# Reading a nanobody interface on a RelE/ParE toxin

The binder covers a mostly helical surface of its target, a type II toxin-antitoxin system RelE/ParE family toxin from Actinomycetes. Hydrophobic side chains lie there among charged and polar ones, with a short loop linking the helical stretches.

Target sequence: MSDRYDLLVARPARRALTQELPIKIAMAVWELLDGALRNDPYRVGKPLRDPFVGQWVARRSSYRVRYRIDEDKHAVVVLDVRARADAYHPRRA

Starting nanobody (VHH): DVQLVESGGGLVQPGGSLRLSCAASESILSVLFLAWYRQGPGEQRELVAVIADSGRADYADSVKGRFTISRDNAKNMVYLLMSNLRPEDTAVYYCNRAPGDPWGQGTQVTVSS

Numbering runs sequentially along each chain, without an antibody scheme. All structures and outcomes here are computed predictions, with no laboratory measurement behind them. Each variant makes substitutions in the running best, initially the starting nanobody, and replaces it only if predicted to bind better.

## 1. F33L and V50A

The binder with F33L and V50A is predicted to be a weaker hit than the running best. F33 in CDR1 rests against target W30, and V50 in CDR2 against target I23 and M27. The variant cannot be placed reliably. Both substitutions shrink hydrophobic side chains, which may loosen the fit, but their effects cannot be separated.

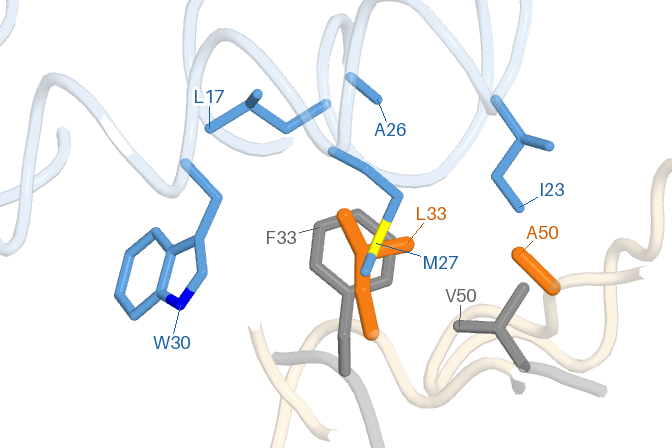
F33L and V50A near target I23, M27 and W30, with old side chains gray, new ones orange and target residues blue. These views use one predicted model apiece and draw its polar contacts as dashes; the text follows the consensus of the predictions, so the two can differ.

## 2. S54R

In the S54R variant, predicted recognition of the target is about equal to that of the running best. S54 in CDR2 hydrogen-bonds to the backbone of target T18, whereas arginine only grazes target Q19. That bond therefore appears dispensable here.

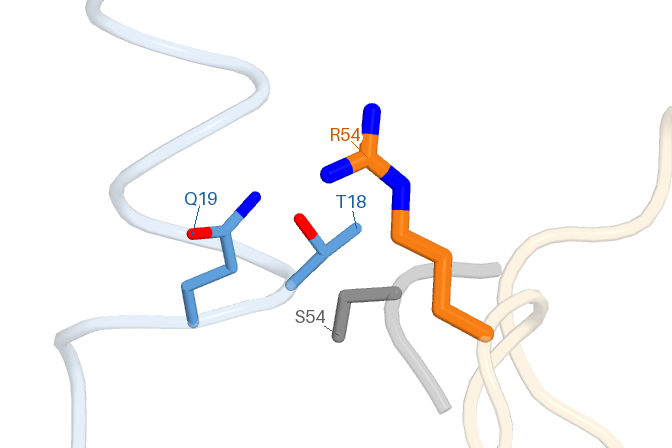
S54R beside target T18 and Q19.

## 3. S30M

The computed effect of S30M on binding is neutral. Serine and methionine at this CDR1 position both just brush target R14, so the added hydrophobic surface apparently finds little to cover.

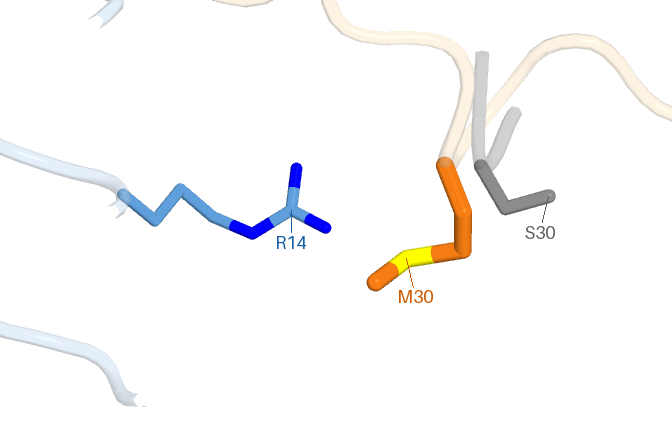
S30M beside target R14.

## 4. L32P and V50Y

Versus the running best, the variant with L32P and V50Y is predicted to bind worse. L32 in CDR1 lies against target R14, L17, T18 and W30, while V50 meets target I23 and M27. The new contacts are uncertain. Proline could distort the loop, or tyrosine could crowd the space that valine fills.

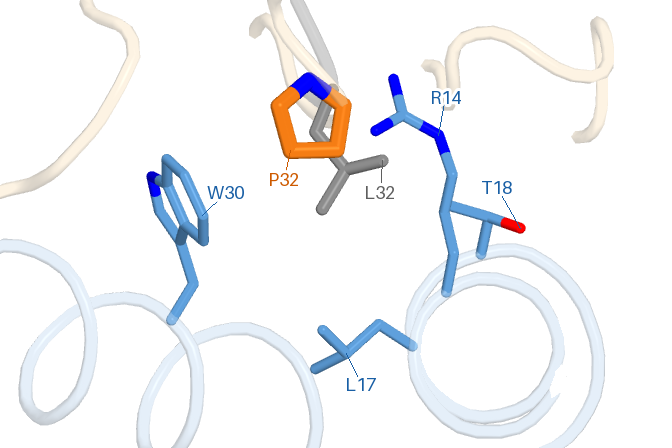
L32P with target R14, L17, T18 and W30.

## 5. P99N

For P99N, predicted binding to the target is higher. P99 in CDR3 leans on target W30 and E31; asparagine instead meets target D34 and hydrogen-bonds to it. An amide plausibly suits this acidic patch, since it can donate hydrogen bonds and proline cannot. Elsewhere, binder R97 gains a backbone hydrogen bond with target W30, while binder R56 loses contact with target Q19. P99N is carried forward.

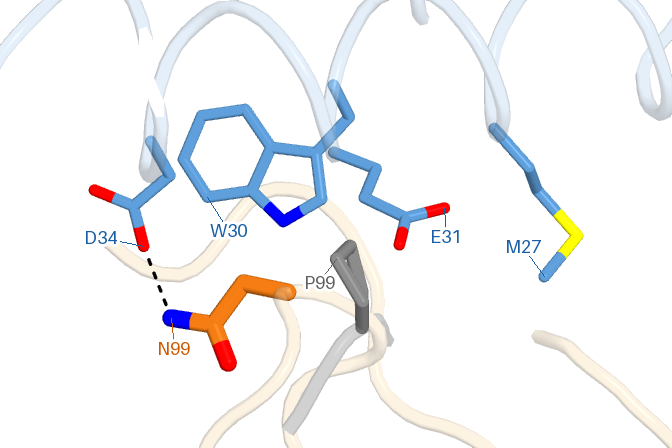
P99N with target W30, E31 and D34.

## 6. L32N and A98D

Together, L32N and A98D seem to diminish predicted affinity sharply. L32 sits against target R14, T18 and W30, and A98 in CDR3 skims target M27, W30 and E31. No dependable arrangement emerges for the variant. Asparagine may give up hydrophobic packing, and aspartate may be repelled by target E31; either could be responsible.

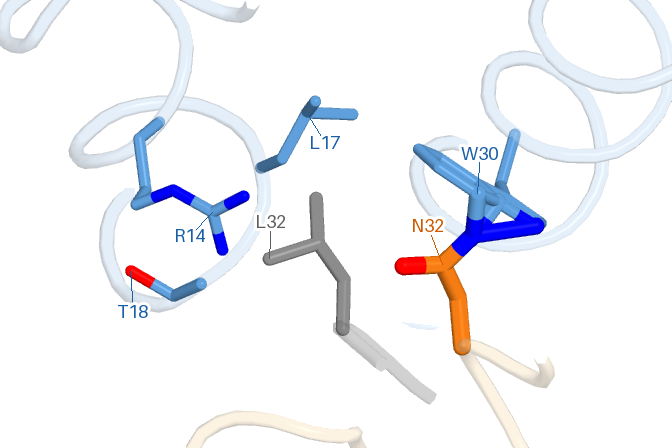
L32N with target R14, L17, T18 and W30.

## 7. A52S

The binder with A52S is modelled as a weaker hit than the running best. Both side chains at this CDR2 position sit against target T18, so the contacts do not explain the loss. Partly burying a hydroxyl without a bonding partner is one possible cost.

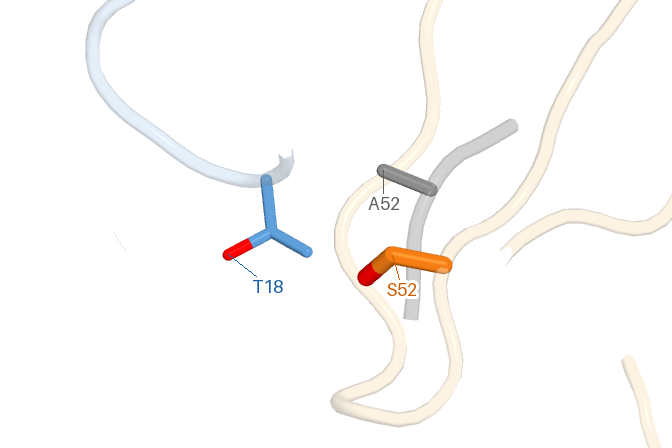
A52S beside target T18.

## 8. R97I

In the R97I variant, predicted recognition is far poorer than in the running best. R97 in CDR3 forms a salt bridge with target D34 and a backbone hydrogen bond with target W30. With isoleucine, the binder's placement becomes uncertain, suggesting that the charge pair helps anchor CDR3.

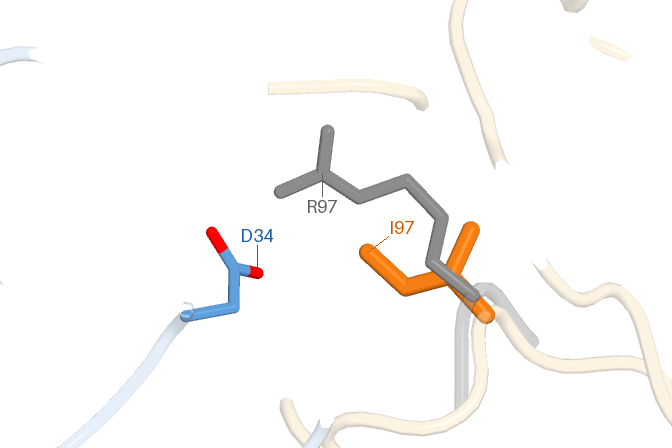
R97I beside target D34.

## 9. R56F

The predicted effect of R56F on binding is strongly detrimental. R56 in CDR2 hydrogen-bonds to the backbone of target L21 and lies along target I23. Phenylalanine keeps only the hydrophobic contact, which implies that the target's exposed loop backbone needs a hydrogen-bond donor.

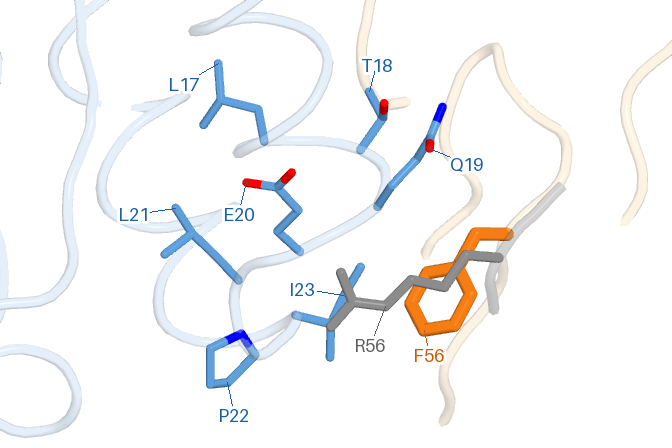
R56F with the target stretch from L17 to I23.

## 10. D53A

Versus the running best, D53A is predicted to bind far better. D53 in CDR2 forms a salt bridge with target R14, whereas alanine scarcely reaches target R14 and T18. However, binder R56 gains hydrogen bonds to the backbone of target L17 and T18, plus contact with target Q19.

Removing a nearby acid may free that arginine to engage the target. A salt bridge can also cost more in lost hydration than it returns, so it is worth judging alongside its neighbors. D53A joins P99N in the running best.

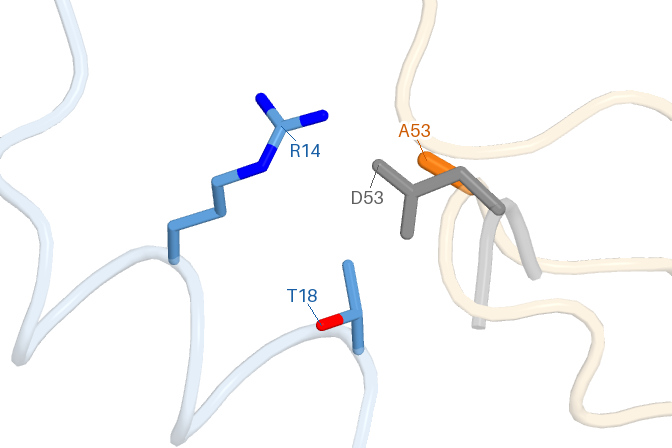
D53A beside target R14 and T18.

## 11. A52L

For A52L, computed binding is much lower. Leucine keeps alanine's contact with target T18 and also reaches target I23. Yet binder V50 loses target I23, and binder R56 loses its bond to the backbone of target L17. The extra bulk probably displaces these neighbors, and relief of a like-charge approach between binder R97 and target R38 does not compensate.

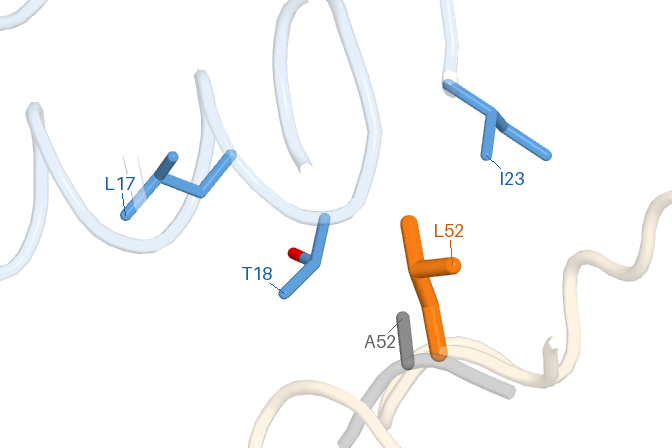
A52L with target L17, T18 and I23.

## 12. R56F in the D53A background

R56F seems to diminish predicted affinity greatly. Here R56 hydrogen-bonds to the backbone of target L17, T18 and L21 and touches target Q19 and I23. Phenylalanine retains only target I23, and binder F33 loses target L17. In both backgrounds, an aromatic ring appears unable to replace arginine's polar interactions.

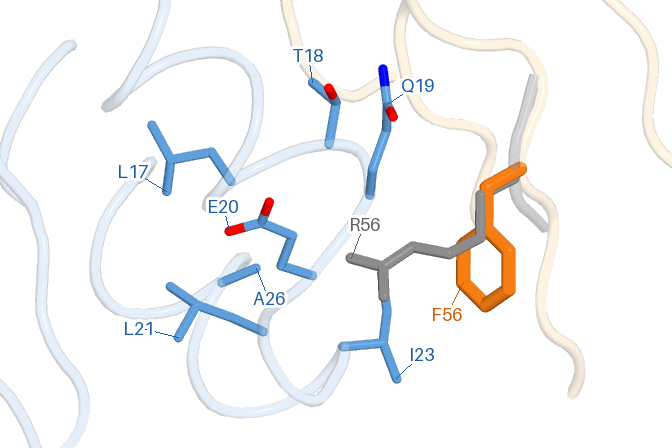
R56F with target L17, T18, Q19, L21 and I23.

## 13. S30D and S54F

The binder with S30D and S54F is expected to be a far weaker hit than the running best. S30 lightly touches target W30, while S54 rests on target T18 and bonds to its backbone. The variant has no reliable docking geometry. Since S54R gives up that bond harmlessly in an earlier background, the rigid ring or the new charge is a likelier cause, though neither is isolated.

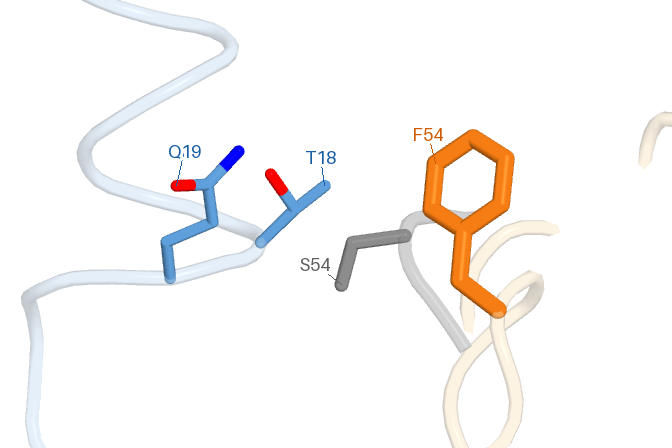
S54F beside target T18 and Q19.

## 14. F33M and A98V

In the variant with F33M and A98V, predicted recognition is improved over the running best. F33 contacts target L17, I23, A26, M27 and W30; methionine keeps target A26, M27 and W30 and adds a backbone hydrogen bond with that tryptophan. Valine settles against target M27 and W30, which A98 only skims.

Meanwhile, binder N99 switches its hydrogen bond from target D34 to E31, and binder R56 loses its bond to target T18. A closer hydrophobic fit around the helix may explain the gain, but the credit belongs to the pair. Both substitutions are carried forward.

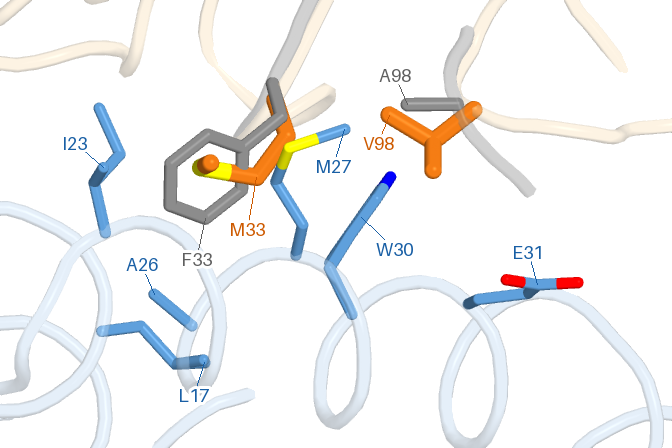
F33M and A98V with target A26, M27, W30 and E31.

## 15. L29F

The modelled effect of L29F on binding is neutral. This CDR1 position keeps its backbone hydrogen bond with target R14, and the ring adds packing against that arginine. The extra contact brings no evident benefit, so L29 stays.

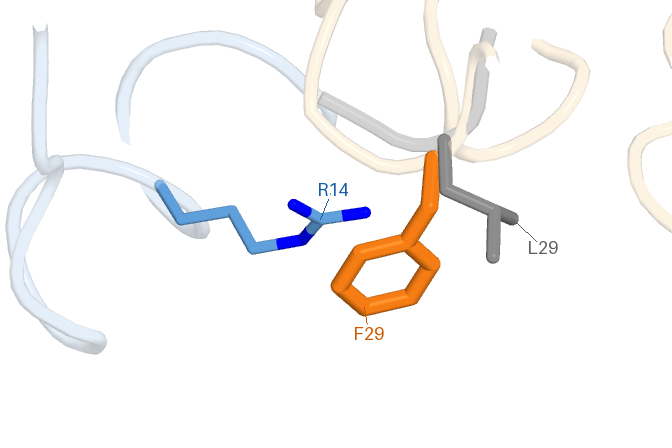
L29F beside target R14.

## 16. V31L and L32A

Versus the running best, the variant with V31L and L32A is predicted to bind far worse. V31 hardly meets target W30, whereas L32 nestles among target V9, R14 and W30. The variant's contacts cannot be trusted. Lost leucine packing is a plausible cause, although V31L may contribute.

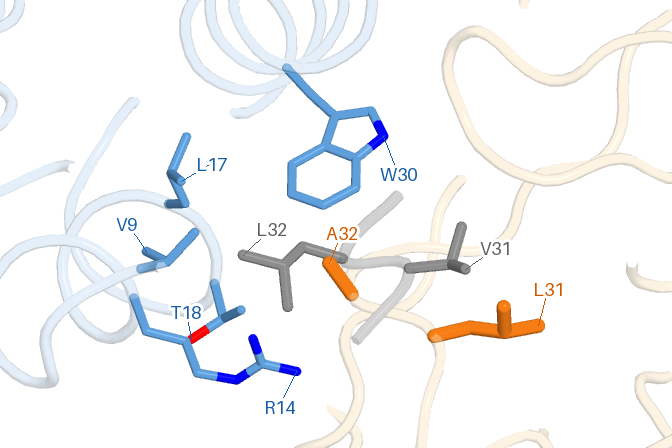
V31L and L32A with target V9, R14 and W30.

## 17. D58G

For D58G, predicted binding is much lower. D58 in CDR2 lies against target I23, which glycine only just reaches. Removing the side chain may uncover that hydrophobic residue and make the backbone near binder R56 more flexible.

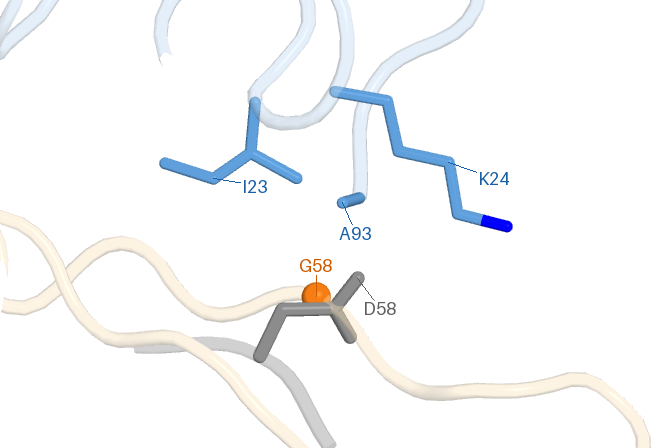
D58G with target I23, K24 and A93.

## 18. S30E

S30E seems to leave predicted affinity intact. Serine's glancing contact with target W30 gives way to a salt bridge between glutamate and target R14. Competition from water may offset the attraction at this peripheral position, and the running best is unchanged.

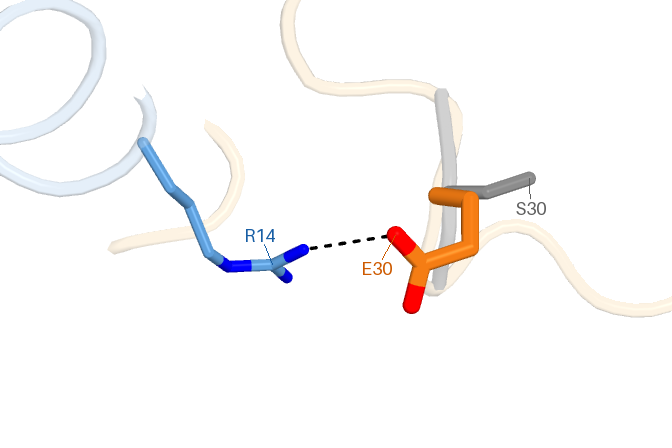
S30E beside target R14.

## What this target wants from a binder

The overall best design carries F33M, D53A, A98V and P99N, and is predicted to bind far better than the start, with a confidently modelled interface.

Final sequence: DVQLVESGGGLVQPGGSLRLSCAASESILSVLMLAWYRQGPGEQRELVAVIAASGRADYADSVKGRFTISRDNAKNMVYLLMSNLRPEDTAVYYCNRVNGDPWGQGTQVTVSS

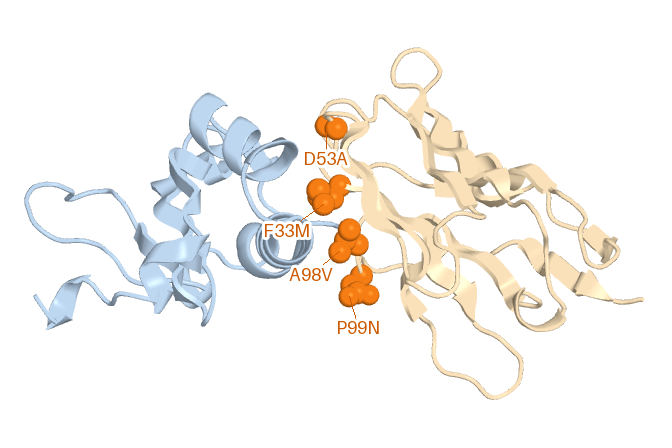
The whole final complex, with the target pale blue, the binder pale orange and side chains that differ from the start as orange spheres.

The predictions favor hydrophobic cover over target I23, A26, M27 and W30, supplied by binder L32, M33, L47, V50 and V98. Support for positions 32, 33, 50 and 98 comes from paired substitutions, and L47 is untested.

Polar anchors flank this core. On one side, the predictions favor binder R56 bonding to the target backbone around L17 to L21, with small alanines at binder positions 52 and 53 and binder D58 against target I23. On the other, they favor binder R97 opposite target D34 and a hydrogen-bond donor at binder position 99 near target E31 and D34.

They argue against hydrophobic replacements for either arginine, a hydroxyl or extra bulk at binder position 52, glycine at 58 and, less certainly, replacing binder L32. Added contacts with target R14 from binder positions 29 and 30 bring no predicted gain, and the design fares much better without the acid at position 53.